A proline in an exposed loop lies at the centre of the binding site on this target, the NTF2-related export protein of Flustrina. The binder is a 63-residue, three-helix miniprotein. Every structure and outcome here is predicted, and none rests on a binding measurement.

Target sequence: MTALLLSEKENFKFSEASEAATQFSKIFYERYDGRRQDLEKLYMLDATLIWNGNSVSGAANICKYLAELPPSGNTKVECIDCQPLPDDLTEGRTSMVVNVMGVIRYATRKPQSVPFTETFIMTTQSSNAGSIVWKIAKDCFRLIE

Starting binder: GEELSFEEFLDVFLEEWRDMSLEEREEFAEAYNRFLDEEEDEDPSPEAFMDFLRRFLEKLRQQ

That proline is target Pro71. All substitutions are in the binder, and each mutant is built from and compared with the current lead, initially the starting binder.

## Mutant 1

Problem: What do p.Trp17Thr (helix 1), p.Tyr32Phe (helix 2), p.Asp43Glu (loop) and p.Met50Leu (helix 3) do together?

Solution: Predicted affinity falls, and the complex cannot be modelled reliably. In the lead, Trp17, Tyr32 and Asp43 hydrogen-bond to target Leu69, Arg105 and Ser113 respectively, while Met50 has no stable contact. Any of those bonds could suffer. The lead stays.

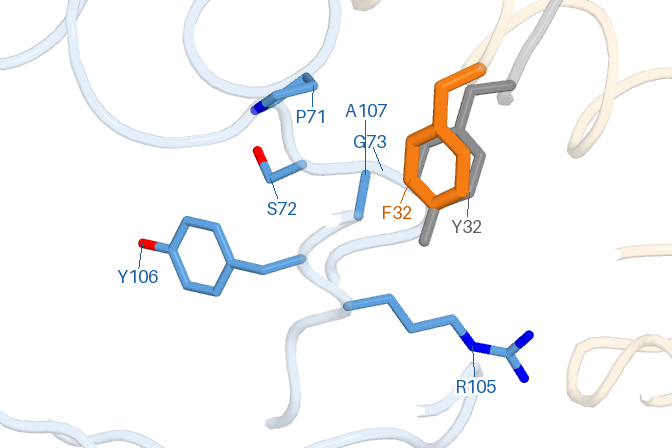
p.Tyr32Phe near target Ser72, Gly73 and Arg105, with the old side chain gray, the new one orange and the target blue. The close-ups each come from a single predicted structure, whose polar contacts are dashed; the description keeps to bonds found in a majority of the models.

## Mutant 2

Problem: How does the binder fare with p.Leu14Tyr (helix 1) and p.Phe49Leu (helix 3)?

Solution: Predicted affinity rises, and both are kept. Leu14 only grazed target Pro70; the longer tyrosine rests against it and hydrogen-bonds to the backbone of target Ala107. Leu49 retains target Ala107 and adds Pro111, while binder Glu7 gains a salt bridge to target Arg109. Either substitution could be responsible.

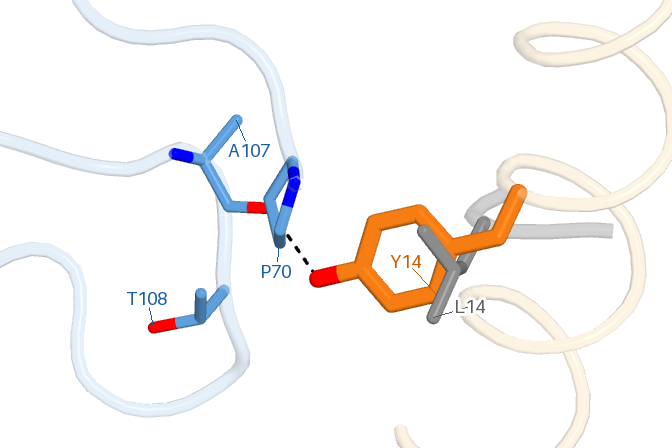
p.Leu14Tyr beside target Pro70, Ala107 and Thr108.

## Mutant 3

Problem: What follows from p.Tyr14Trp and, in helix 2, p.Ala29Met?

Solution: The lead stays, since predicted affinity falls. Both larger side chains reach target Pro71, but binder Phe13 loses it, and tryptophan lacks the tyrosine's hydrogen bond. The added bulk may displace useful contacts.

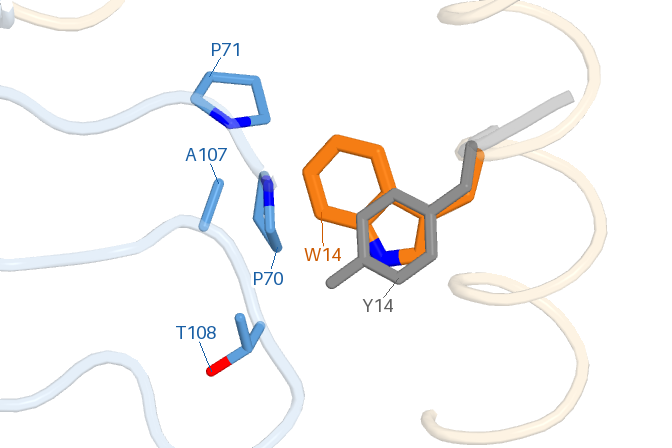
p.Tyr14Trp beside target Pro70, Pro71 and Ala107.

## Mutant 4

Problem: Where do p.Tyr14Asp and the loop substitution p.Pro44Ala leave the binder?

Solution: With lower predicted affinity, so neither is kept. Short, charged Asp14 has no lasting target contact, and Ala44 only brushes target Pro111, where proline fitted closely. Binder Glu7 also loses its salt bridge, and Asp43 loosens from target Ser113.

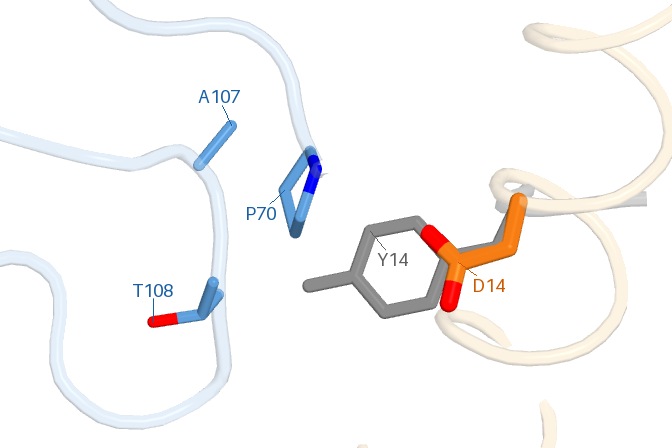
p.Tyr14Asp near target Pro70, Ala107 and Thr108.

## Mutant 5

Problem: What is the effect of p.Glu3Asp, near the N-terminus?

Solution: Predicted affinity holds about level, and the lead stays. The charge is conserved, and neither side chain engages the target.

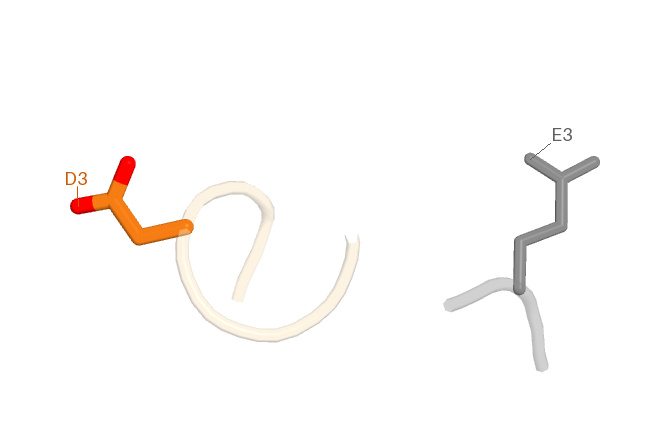
p.Glu3Asp, with the old binder laid onto the new pose and no target residue close enough to draw.

## Mutant 6

Problem: What comes of combining p.Leu10Lys (helix 1), p.Tyr14Leu, p.Asp43His and p.Pro46Lys (helix 3)?

Solution: Predicted affinity falls steeply, with no dependable model, and all are dropped. Leu10 lay against target Thr108 and Arg109, Pro46 against target Pro111, and Asp43 formed a salt bridge with target Arg105. Removing an acid and adding lysines near these arginines may be unfavorable, as may losing the Tyr14 ring.

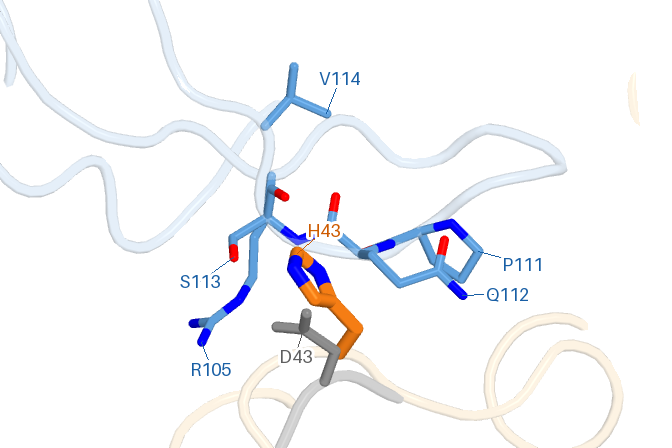
p.Asp43His laid onto the earlier design's pose, near target Arg105, Gln112 and Ser113.

## Mutant 7

Problem: How does the loop substitution p.Glu40Leu compare?

Solution: Predicted affinity hardly moves, so the lead stays. Glu40 only skims target Lys76 and Arg105, which suggests there is little to lose, and leucine finds no partner.

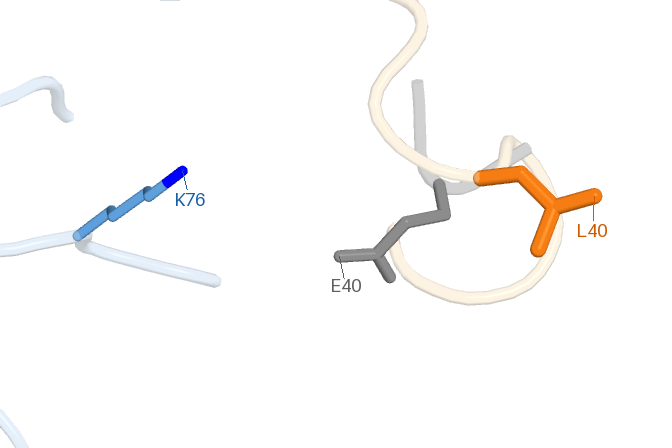
p.Glu40Leu near target Lys76.

## Mutant 8

Problem: What happens with p.Phe28Leu (helix 2) and p.Asp43Leu?

Solution: A large fall in predicted affinity rules out the pair, and the binder's placement is uncertain. Phe28 covered target Pro71. Leucine at 43 can reproduce neither the salt bridge to target Arg105 nor the side-chain hydrogen bond to target Ser113. Either change could explain the fall.

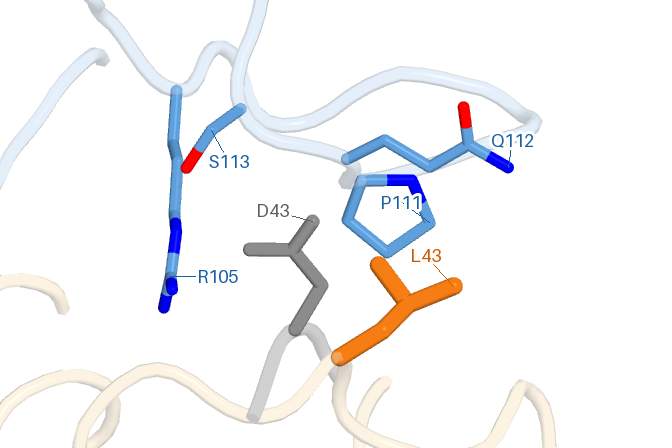
p.Asp43Leu near target Arg105, Gln112 and Ser113.

## Mutant 9

Problem: What does p.Leu22Asp do in helix 2?

Solution: It raises predicted affinity and joins the lead. The contacts do not explain why: both side chains touch target Gln37, and binder Glu26 now approaches the like-charged target Asp38. Aspartate may simply suit these polar surroundings better.

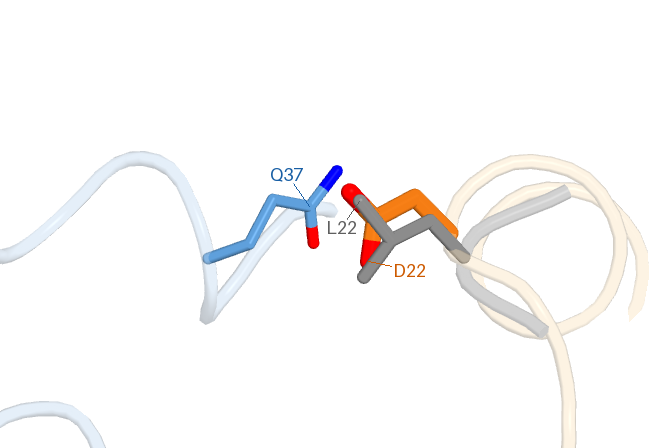
p.Leu22Asp beside target Gln37.

## Mutant 10

Problem: How does the binder respond to p.Glu27Gln, also in helix 2?

Solution: Predicted affinity is essentially unchanged, and the lead stays. Neither side chain has a lasting target contact. Binder Glu26 is no longer close to target Asp38, without evident benefit.

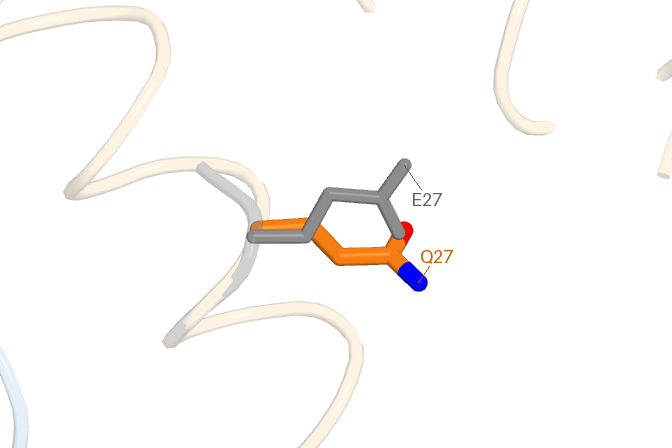
p.Glu27Gln, with no target residue close enough to draw.

## Mutant 11

Problem: What results from p.Trp17Ile with p.Arg25Met (helix 2)?

Solution: Predicted affinity falls sharply, no trustworthy complex emerges, and both are discarded. Trp17 and Arg25 hydrogen-bonded to the backbone of target Leu69 and Ala67 respectively. Neither replacement side chain can donate such a bond, a likely cause.

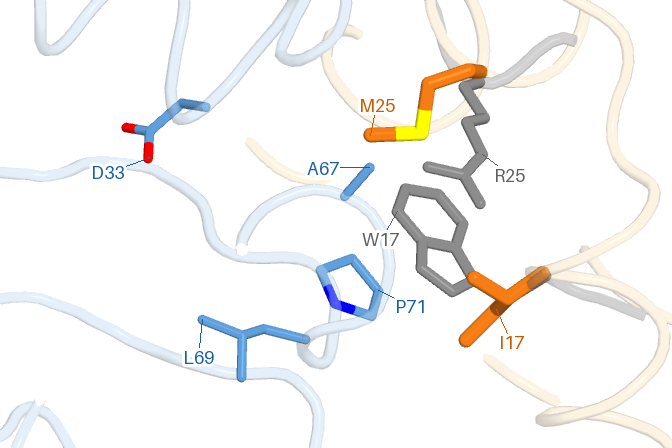
p.Trp17Ile and p.Arg25Met laid onto the earlier design's pose, near target Ala67, Leu69 and Pro71.

## Mutant 12

Problem: What about p.Glu7Arg (helix 1), p.Leu36Gln (helix 2), p.Asp43Gly and p.Leu49Gln?

Solution: The lead stays, as predicted affinity falls heavily and the pose is unresolved. The acids that paired with target Arg109 and Arg105 are gone. Polar glutamines replace the leucines that covered target Gly73 and Asn74 (Leu36) and Ala107 and Pro111 (Leu49). No single cause can be assigned.

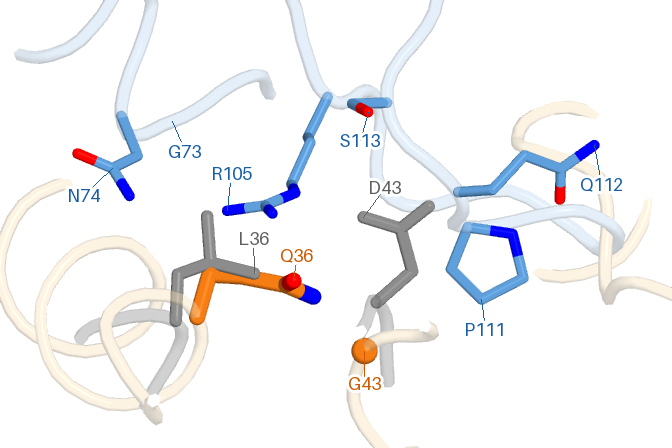
p.Leu36Gln and p.Asp43Gly laid onto the earlier design's pose, near target Gly73, Asn74, Arg105 and Ser113.

## Mutant 13

Problem: How does p.Tyr14Asp fare alongside p.Trp17Val?

Solution: Predicted affinity falls a long way, and neither is kept. Asp14 hydrogen-bonds to target Thr108 but gives up the tyrosine's contacts with target Pro70 and Ala107. Val17 still touches target Pro71 but cannot bond to target Leu69. Small side chains seem poor substitutes for these rings.

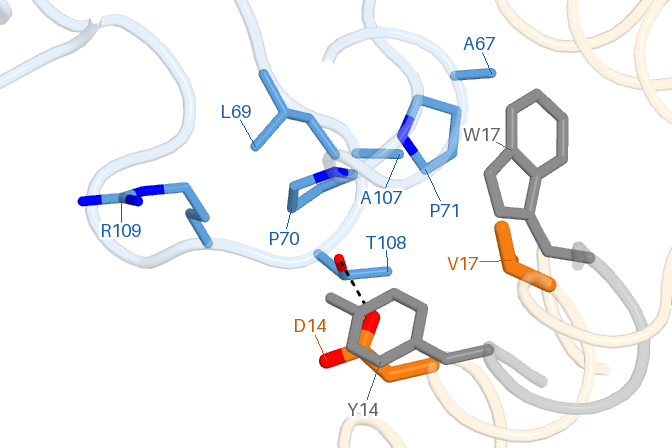
p.Tyr14Asp and p.Trp17Val near target Leu69, Pro70, Pro71 and Thr108.

## Mutant 14

Problem: What does p.Trp17Val do alone?

Solution: Predicted affinity again falls steeply, now without a reliable model, so the lead stays. This isolates Trp17, which probably matters because its indole both covers target Pro71 and donates a hydrogen bond to the backbone of target Leu69.

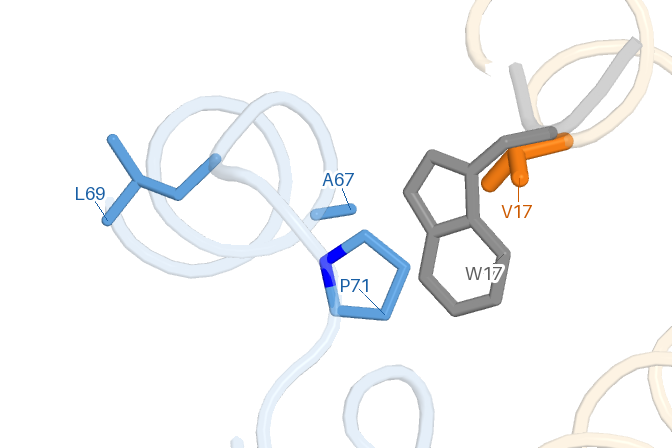
p.Trp17Val near target Ala67, Leu69 and Pro71.

## Mutant 15

Problem: What is the result of p.Leu10Ala with p.Pro46Glu?

Solution: Predicted affinity rises, and both enter the lead. Ala10 keeps target Thr108 but releases Arg109, while Glu46 retains target Pro111. Binder Phe13 shifts from target Pro71 to Thr108, Tyr14 moves its hydrogen bond to the backbone of target Glu68, and Glu7 loses its salt bridge. The smaller alanine may let helix 1 resettle, though its role is not isolated.

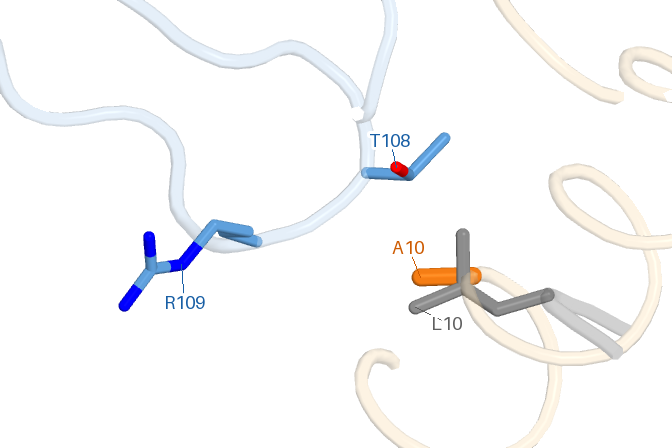
p.Leu10Ala beside target Thr108 and Arg109.

## Mutant 16

Problem: What do p.Val12Tyr (helix 1) and p.Asn33Ala (helix 2) bring?

Solution: A rise in predicted affinity makes this the current lead. Position 12 stays clear of the target. Ala33 gives up a hydrogen bond to the backbone of target Asn74, while binder Asp37 gains one to that residue. This exchange does not clearly explain the rise; alanine's preference for helices may contribute.

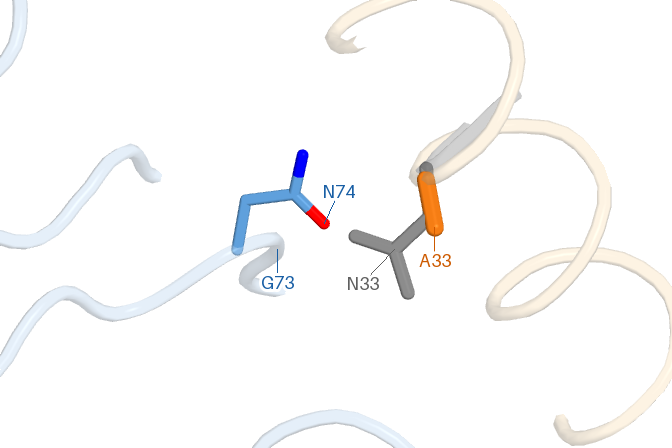
p.Asn33Ala near target Gly73 and Asn74.

## Mutant 17

Problem: What happens when p.Glu3Asp accompanies p.Glu39Gln (helix 2), p.Asp41Gly (loop) and p.Leu53Met (helix 3)?

Solution: Predicted affinity rises, and all are carried forward. Positions 3 and 39 remain out of contact, Gly41 gives up a salt bridge to target Lys76, and Met53 lightly touches target Ala107 and now Thr108. Binder Phe6 regains target Arg109. The contacts offer no clear explanation.

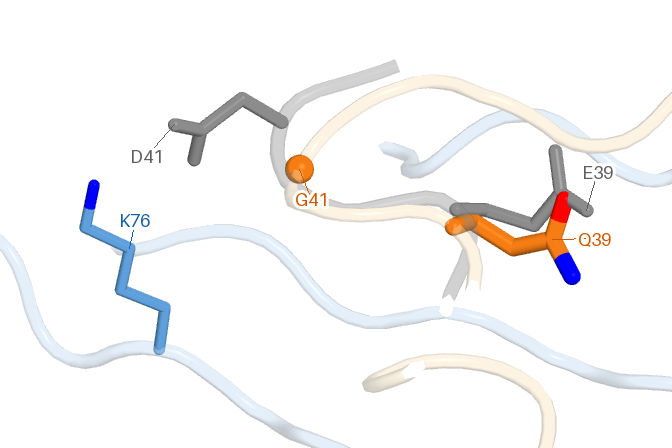
p.Asp41Gly and p.Glu39Gln near target Lys76.

## Mutant 18

Problem: How does p.Glu46Ala compare?

Solution: Predicted affinity stays about the same, and Glu46 remains. Alanine only grazes target Pro111, suggesting that the glutamate's closer contact and charge add little.

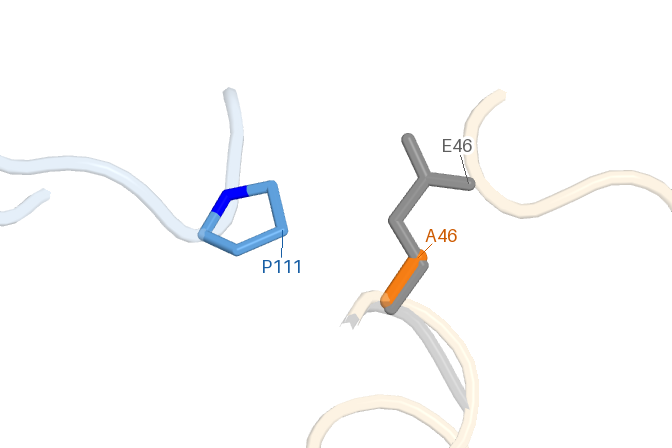
p.Glu46Ala beside target Pro111.

## What the target wants

Mutant 17 is the best design overall, with a confidently modelled interface and far higher predicted affinity than the starting binder.

Final binder: GEDLSFEEFADYFYEEWRDMSDEEREEFAEAYARFLDEQEGEDPSEEALMDFMRRFLEKLRQQ

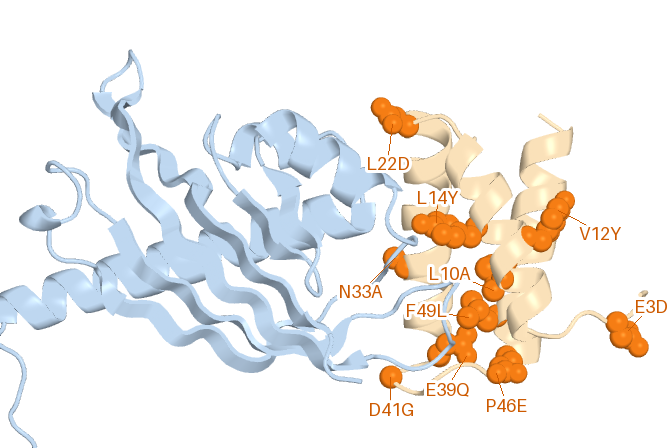
The final complex, with the target pale blue, the binder pale orange and side chains that differ from the start as orange spheres.

The predictions favor aromatic side chains around target Pro70 and Pro71. Binder Trp17 has the clearest support, joined by Tyr14 and Phe28. Nearby, Arg25 bonds to target Ala67 and Glu68, while Tyr32 and Leu36 cover the target loop from Ser72 to Asn74.

Along the target's Arg105 to Gln112 stretch, they favor Ala10 and Phe13 against Thr108, the nonpolar Phe6, Pro44 and Leu49 around Pro111, and Asp43 paired with Arg105. Every mutant replacing Asp43 has lower predicted affinity, though each carries other substitutions. At the polar edge, Asp22 is preferred to leucine, and binder positions 3, 27, 40 and 46 tolerate the single substitutions tried.

Above all, the predictions argue against shrinking Trp17. More tentatively, they discourage aspartate at 14, added bulk at 14 and 29 together, and new positive charges facing the target's arginines.